# Side-chain swaps in a minibinder against a UPF0235 protein

The target is the UPF0235 protein C15orf40-like protein from Artiodactyla, and the sequence used here may be a single domain of it.

Target sequence: MLQFGDRCPVAVDPKGCVTIAIHATPGSKQNAVTDLTIEAVSVAIVAPRLEEEAELHLYLSKILELRKSGVVLDKGGRSCEKVVKLLASTTPEEILEKLKNKS

The site includes a helix carrying Glu51, Glu53, Ala54, Glu55, His57 and Leu58, a basic patch at Arg67, Lys68 and Ser69, and a strand running from Val71 to Asp74, followed by Lys75. The binder has 85 residues.

Starting binder: QYLIRNFYKLKDYYIRIEIEEEEDENGIKNLLVRIYMRKVGGIYELLKKAKKKTEEKAKELFEKMDDADDDLEKTIKIIEEFFNQ

Predicted starting complex, target first:
Amino acid sequence: MLQFGDRCPVAVDPKGCVTIAIHATPGSKQNAVTDLTIEAVSVAIVAPRLEEEAELHLYLSKILELRKSGVVLDKGGRSCEKVVKLLASTTPEEILEKLKNKS
Amino acid sequence: QYLIRNFYKLKDYYIRIEIEEEEDENGIKNLLVRIYMRKVGGIYELLKKAKKKTEEKAKELFEKMDDADDDLEKTIKIIEEFFNQ
Repeated sequence: MLQFGDRCPVAVDPKGCVTIAIHATPGSKQNAVTDLTIEAVSVAIVAPRLEEEAELHLYLSKILELRKSGVVLDKGGRSCEKVVKLLASTTPEEILEKLKNKS
Repeated sequence: QYLIRNFYKLKDYYIRIEIEEEEDENGIKNLLVRIYMRKVGGIYELLKKAKKKTEEKAKELFEKMDDADDDLEKTIKIIEEFFNQ
């Protein structure tokens, strides 16, 4: 399994929640995880920028197999660089594996 | 203080629920809940705003919204009940 150096896009915040650094790109032809880097998970979203935030939230809920309320856009809101917080009981390793399977 | 945004898609509409922590005039921390709705292709408009909500009530709202399975009539009823509390 490929390890990221001293930074990982999937981490645990001080309160114990798993977080994901996301670089979102709107206007694609399909939803996809397009890259996994030490800085971020790149996600392409079908929708235009105005709808991107909603569709990203829905897509992540689907691929991570979590309830919609368990996936929260915590930082970055409307920017292409976002932080997603997961309120469900999970681990960074489980989340990274699911993201790799979708890449 | 934090800002949480959850999204729901209902046929031709998006719903965005925002939760923000705020202090009331007595210095007590409460939740401000805003619900926005837009038609696909349109813009978000504020539908409802409620102050002085607790984390327990917000969790209840989200759980009911998740369980509504994107059904429009159930979603409207859940929102109306939340704002009548």

Each variant is built on the best design so far, called the template, and compared with it. All structures and binding changes come from a model's prediction of each interface, not from measurement.

## Methionine in place of Phe7, glutamate in place of Lys9

Under these two swaps, the interface is predicted to become weaker. Both lie in the binder's first strand, where Phe7 rests against target Glu53, Ala54 and His57, and Lys9 forms a salt bridge with target Glu55. The variant cannot be placed reliably on the target, so its contacts are unknown, and this result alone cannot separate the two swaps.

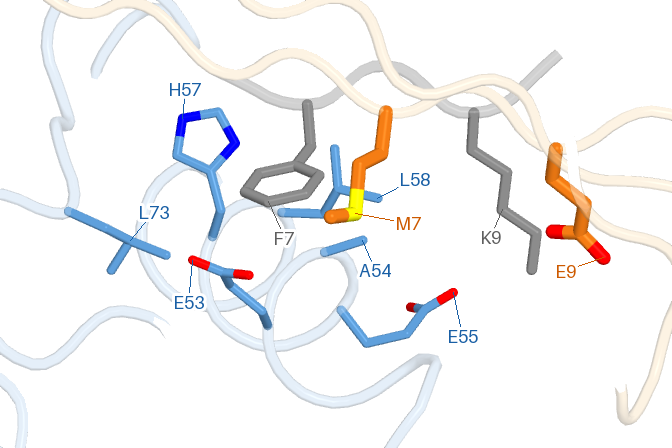
Methionine in place of Phe7 and glutamate in place of Lys9, laid onto the template's pose, with old side chains gray, new ones orange and target residues, including Glu55 and His57, blue. These views use one predicted model apiece and draw its polar contacts as dashes; a bond that most other predictions lack is treated as absent in the text.

## Glutamine in place of Asn6

After this first-strand swap, the binder is expected to bind as before. Asn6 only grazes the target, whereas the longer glutamine reaches target His57 and Val72 and hydrogen-bonds to the backbone of Lys68, Ser69 and Val71. Binder Arg5 also gains a backbone hydrogen bond with target Leu73. However, binder Tyr8 and Glu63 lose their respective contacts with target Lys68 and Arg67, so gains and losses may cancel.

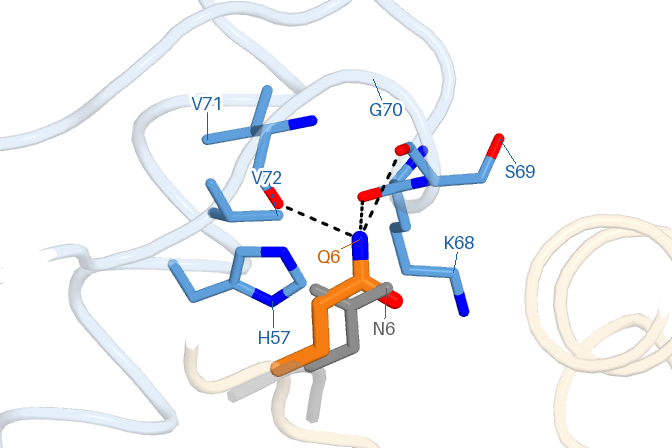
Glutamine in place of Asn6, with target His57 and Lys68 through Val72.

## Histidine in place of Tyr14

Let's talk about histidine at this second-strand position. It is predicted to hurt binding. Tyr14 lies against target Glu51, Ala54 and Glu55 and hydrogen-bonds to Glu55. The variant has no dependable docked position, but a plausible explanation is that the shorter histidine cannot both cover the helix and reach that carboxylate.

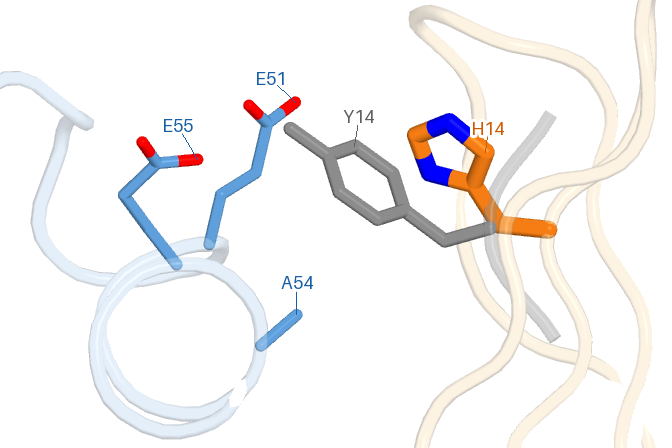
Histidine in place of Tyr14, with target Glu51, Ala54 and Glu55.

## Glycine in place of Phe7, valine in place of Ala58

This pair is predicted to disfavor complex formation. Glycine removes the ring that meets the target helix and may loosen the binder's strand. Ala58, in the binder's first helix, has no lasting target contact, though a bulkier valine could affect the fold. No clear binding arrangement emerges, and either swap could contribute.

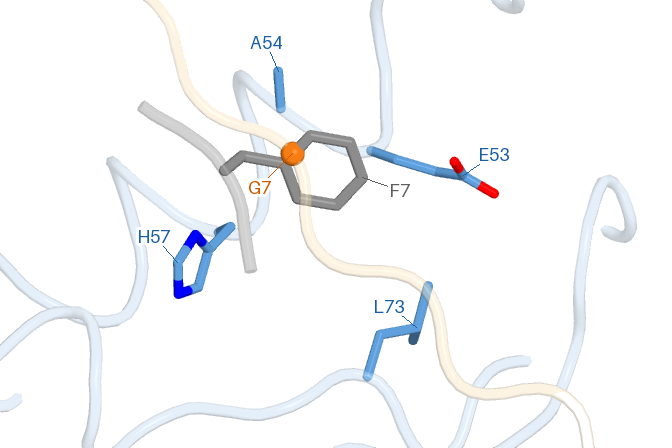
Glycine in place of Phe7, with target Glu53, Ala54 and His57.

## Alanine in place of Phe7

What this swap does to predicted binding is weaken it. The variant's placement is uncertain, but the change is confined to one position. Alanine retains the backbone through which Phe7 hydrogen-bonds to target His57, so the loss suggests that the ring itself matters.

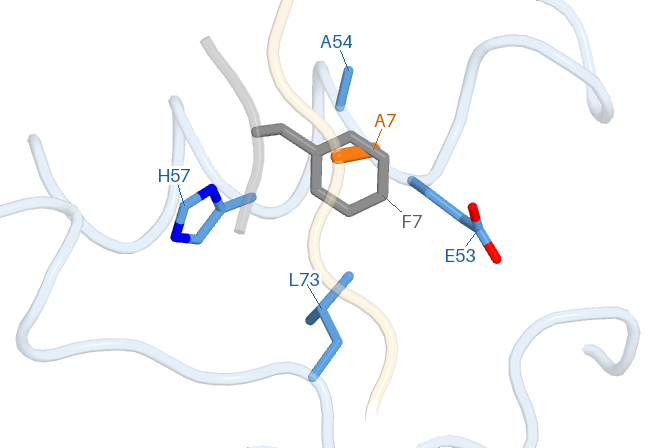
Alanine in place of Phe7, with target Glu53, Ala54 and His57.

## Glutamate in place of Lys9

The computed affinity of this variant, set against the template, comes out behind. Lys9 offers a positive charge to target Glu55, and glutamate reverses that charge beside an already acidic helix. Repulsion is a reasonable inference, although the modelled complex is too uncertain to show it.

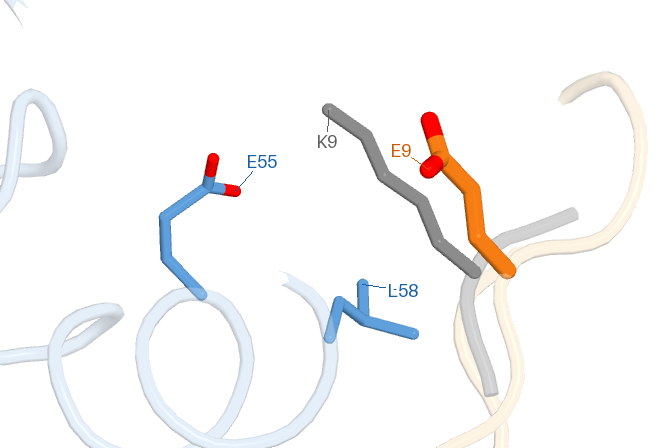
Glutamate in place of Lys9, with target Glu55 and Leu58.

## Glutamate in place of Asp66

Under this swap in the binder's first helix, the interface is expected to weaken. Asp66 nestles against target Arg67 and Ser69, forming a salt bridge with the former and hydrogen bonds to the latter's side chain and backbone. The variant yields no trustworthy complex. Since the charge is unchanged, glutamate's extra methylene may push the carboxylate out of a closely fitted network.

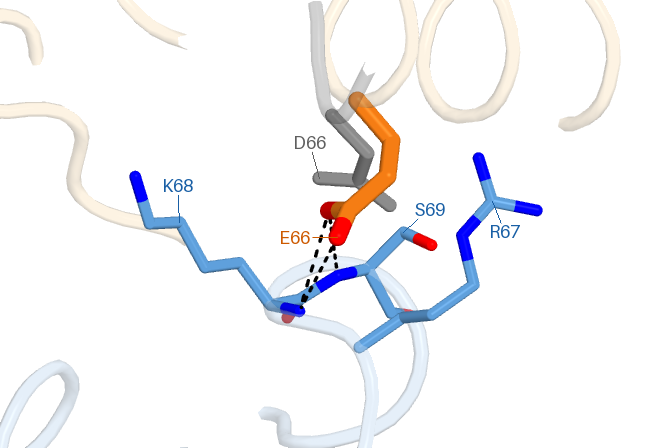
Glutamate in place of Asp66, with target Arg67, Lys68 and Ser69.

## Isoleucine in place of Phe7

After this swap, the binder is predicted to bind more loosely. Its position on the target is again unresolved. Isoleucine is hydrophobic and well suited to strands, but those traits appear insufficient here. A branched side chain probably cannot cover target Glu53, Ala54 and His57 as a flat ring does.

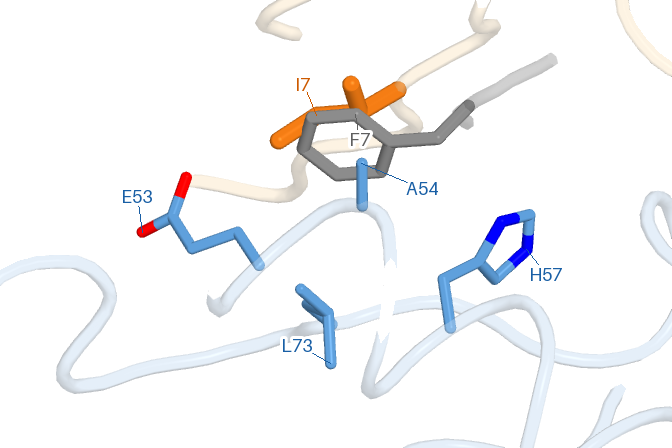
Isoleucine in place of Phe7, with target Glu53, Ala54 and His57.

## Alanine in place of Ile4, lysine in place of Arg5

Consider these neighboring first-strand swaps. Together they leave predicted binding about the same. Alanine gives up most of Ile4's contact with target Val72, while lysine preserves the salt bridge to target Glu53 and gains a backbone hydrogen bond with Leu73. The effects may be small or may offset each other. The starting design remains the template.

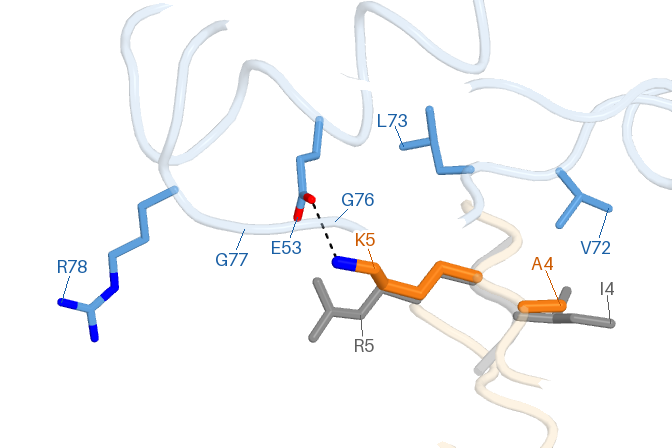
Alanine in place of Ile4 and lysine in place of Arg5, with target Glu53, Val72 and Leu73.

## Threonine in place of Asn6

This swap is predicted to favor complex formation, and by a large margin. Like asparagine, threonine only brushes target His57, Lys68, Ser69, Val71 and Val72, so its own contacts do not explain the gain. Next door, binder Arg5 acquires a backbone hydrogen bond with target Leu73.

Threonine branches at its beta carbon and favors strand conformations, which may steady the binder's strand for pairing with the target's. Yet the same bond appears in two earlier variants with no net benefit, so it is unlikely to be the whole story. This variant becomes the template.

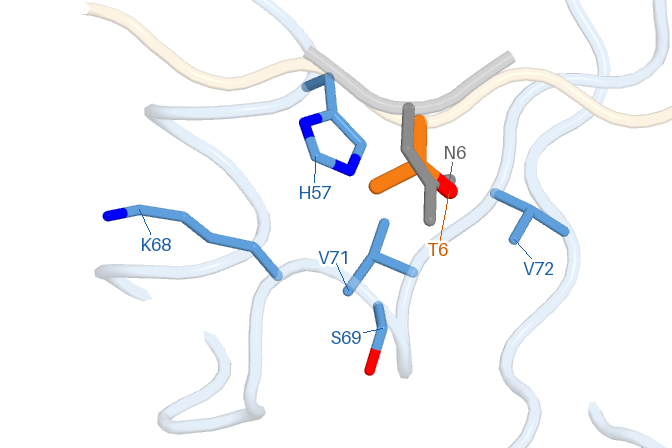
Threonine in place of Asn6, with target His57, Lys68, Ser69, Val71 and Val72.

## Isoleucine in place of Leu3

What this swap does to modelled binding is leave it much as it is. Leu3, in the loop before the binder's first strand, skims target Leu73, Asp74 and Lys75. Isoleucine skims only the first two and adds no firm contact. The template keeps leucine.

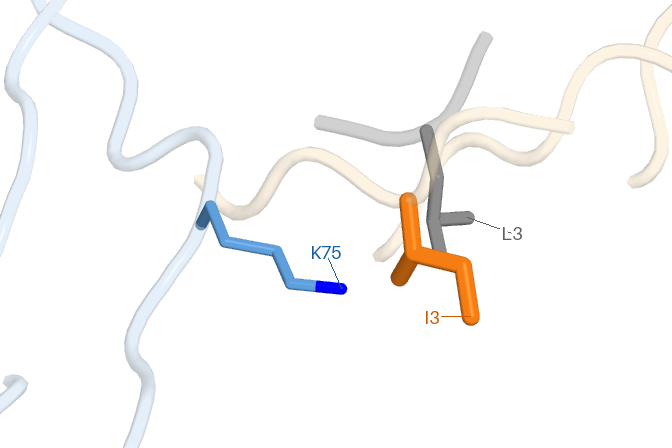
Isoleucine in place of Leu3, with target Lys75.

## Valine in place of Leu3, methionine in place of Arg5

Set against the template, this variant's predicted affinity comes out far ahead. Where leucine makes only glancing contact, Val3 settles against target Lys75 and forms a backbone-to-backbone hydrogen bond with it. Met5 gives up the salt bridge to target Glu53, retains the backbone bond to Leu73 and also leans on Lys75. Binder Glu18 now meets that lysine too, although binder Arg16 puts a like charge nearby.

Longer strand pairing and nonpolar contact along the lysine's carbon chain may outweigh the lost salt bridge. Neither swap can be credited alone, and both enter the template.

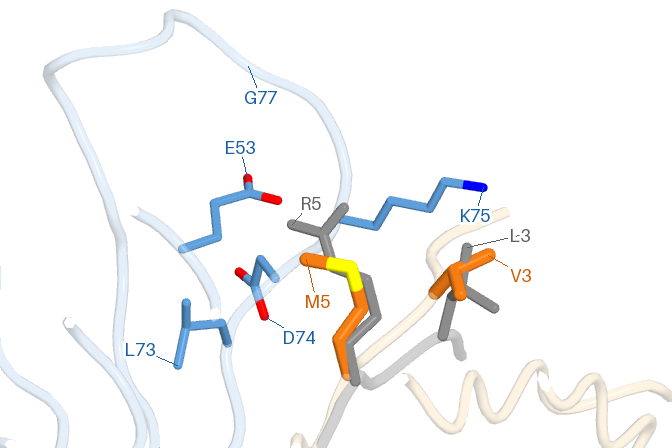
Valine in place of Leu3 and methionine in place of Arg5, with target Glu53, Leu73, Asp74 and Lys75.

## Lysine in place of Arg38

Under this third-strand swap, the interface is predicted to become stronger. Both side chains touch target Glu51 and form a salt bridge with it, so the local contacts offer no clear reason. Elsewhere, binder Tyr2 gains a hydrogen bond to target Asp74, while binder Tyr14 loses one that it makes to Glu51 in the template. Lys38 is carried forward.

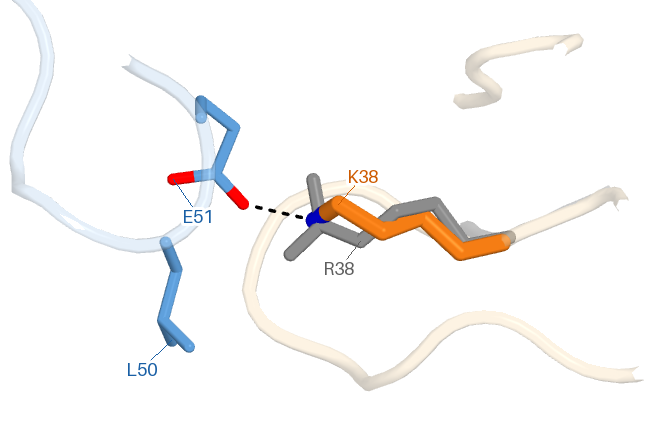
Lysine in place of Arg38, with target Leu50 and Glu51.

## Isoleucine in place of Tyr8

After this first-strand swap, the binder is expected to bind far more loosely. Tyr8 lies against target Lys68, whereas isoleucine finds no consistent partner. Binder Asp66 picks up contacts with Lys68, but binder Asp70 loses its salt bridge to it, and binder Tyr2 loses its hold on target Asp74. The ring at position 8 may help position the flexible lysine, so that removing it disturbs more than one contact.

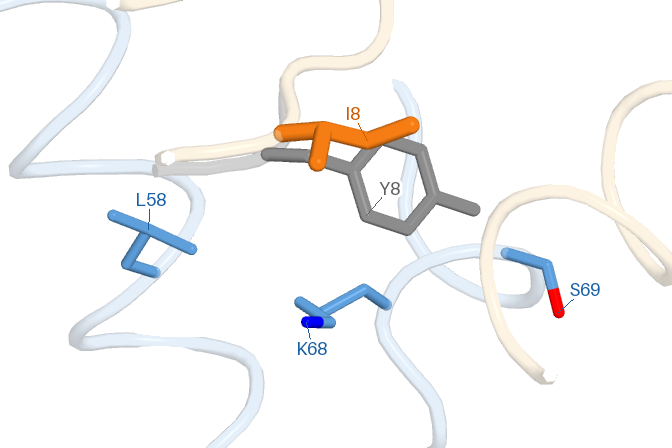
Isoleucine in place of Tyr8, with target Leu58, Lys68 and Ser69.

## Glutamine in place of Phe7

Let's turn to glutamine at this position. It is predicted to hurt binding severely. Gln7 still meets target Ala54 and His57 and keeps the backbone hydrogen bond, but no longer covers Glu53. Farther away, binder Tyr2 loses its contacts with target Asp74, and binder Val3 its backbone bond with target Lys75.

New contacts from binder Met5, Arg16 and Val40 to target Leu73, Glu53 and Glu51, respectively, do not compensate. The pattern suggests that the phenyl ring helps seat the whole strand.

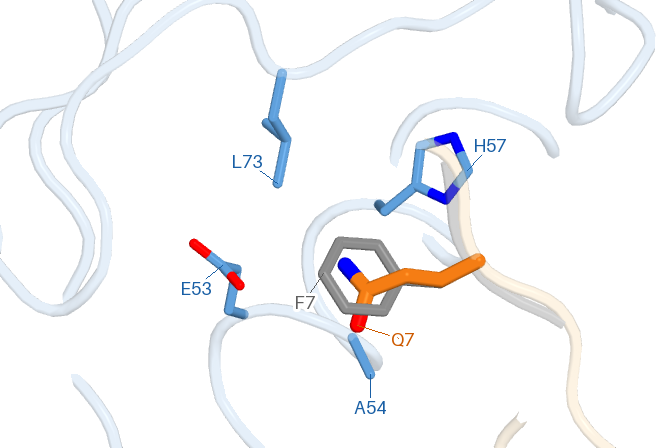
Glutamine in place of Phe7, with target Glu53, Ala54, His57 and Leu73.

## Histidine in place of Tyr2

This loop swap is expected to leave complex formation about the same. Tyr2 touches target Asp74 and hydrogen-bonds to it, while histidine scarcely reaches it. A bond so near the chain's end may be worth little, perhaps because water competes for it. The template keeps tyrosine.

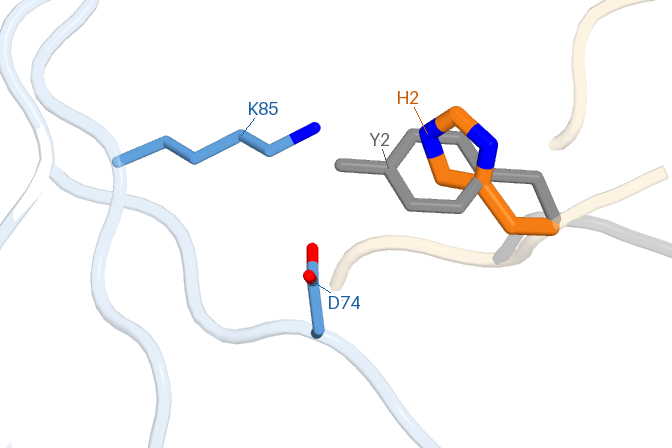
Histidine in place of Tyr2, with target Asp74 and Lys85.

## What the target wants from a binder

The best design has valine in place of Leu3, methionine in place of Arg5, threonine in place of Asn6 and lysine in place of Arg38. It is predicted to bind far better than the start, with a confidently modelled interface.

Final binder: QYVIMTFYKLKDYYIRIEIEEEEDENGIKNLLVRIYMKKVGGIYELLKKAKKKTEEKAKELFEKMDDADDDLEKTIKIIEEFFNQ

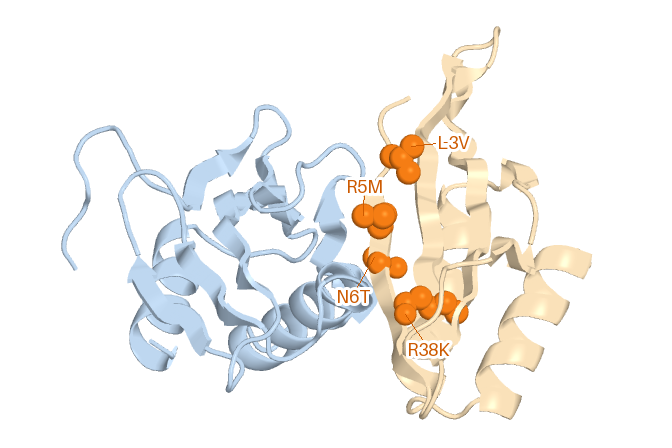
The final complex, with the target pale blue, the binder pale orange and side chains that differ from the start as orange spheres.

The predictions favor a binder whose backbone pairs with target Leu73 and Lys75, supported by threonine at position 6 and the nonpolar combination of Val3 and Met5. They also favor aromatic rings at binder Phe7 and Tyr14 against the target helix, and at Tyr8 against target Lys68.

The favored charges complement the site: binder Lys9 and Lys38 face target Glu55 and Glu51, while binder Asp66, Asp67 and Asp70 face target Arg67 and Lys68. Position 2 tolerates histidine, and position 4 tolerates alanine, at least alongside lysine at position 5.

The predictions argue against smaller or nonaromatic replacements for the rings at positions 7, 8 and 14, a negative charge at position 9, and a longer acid at position 66.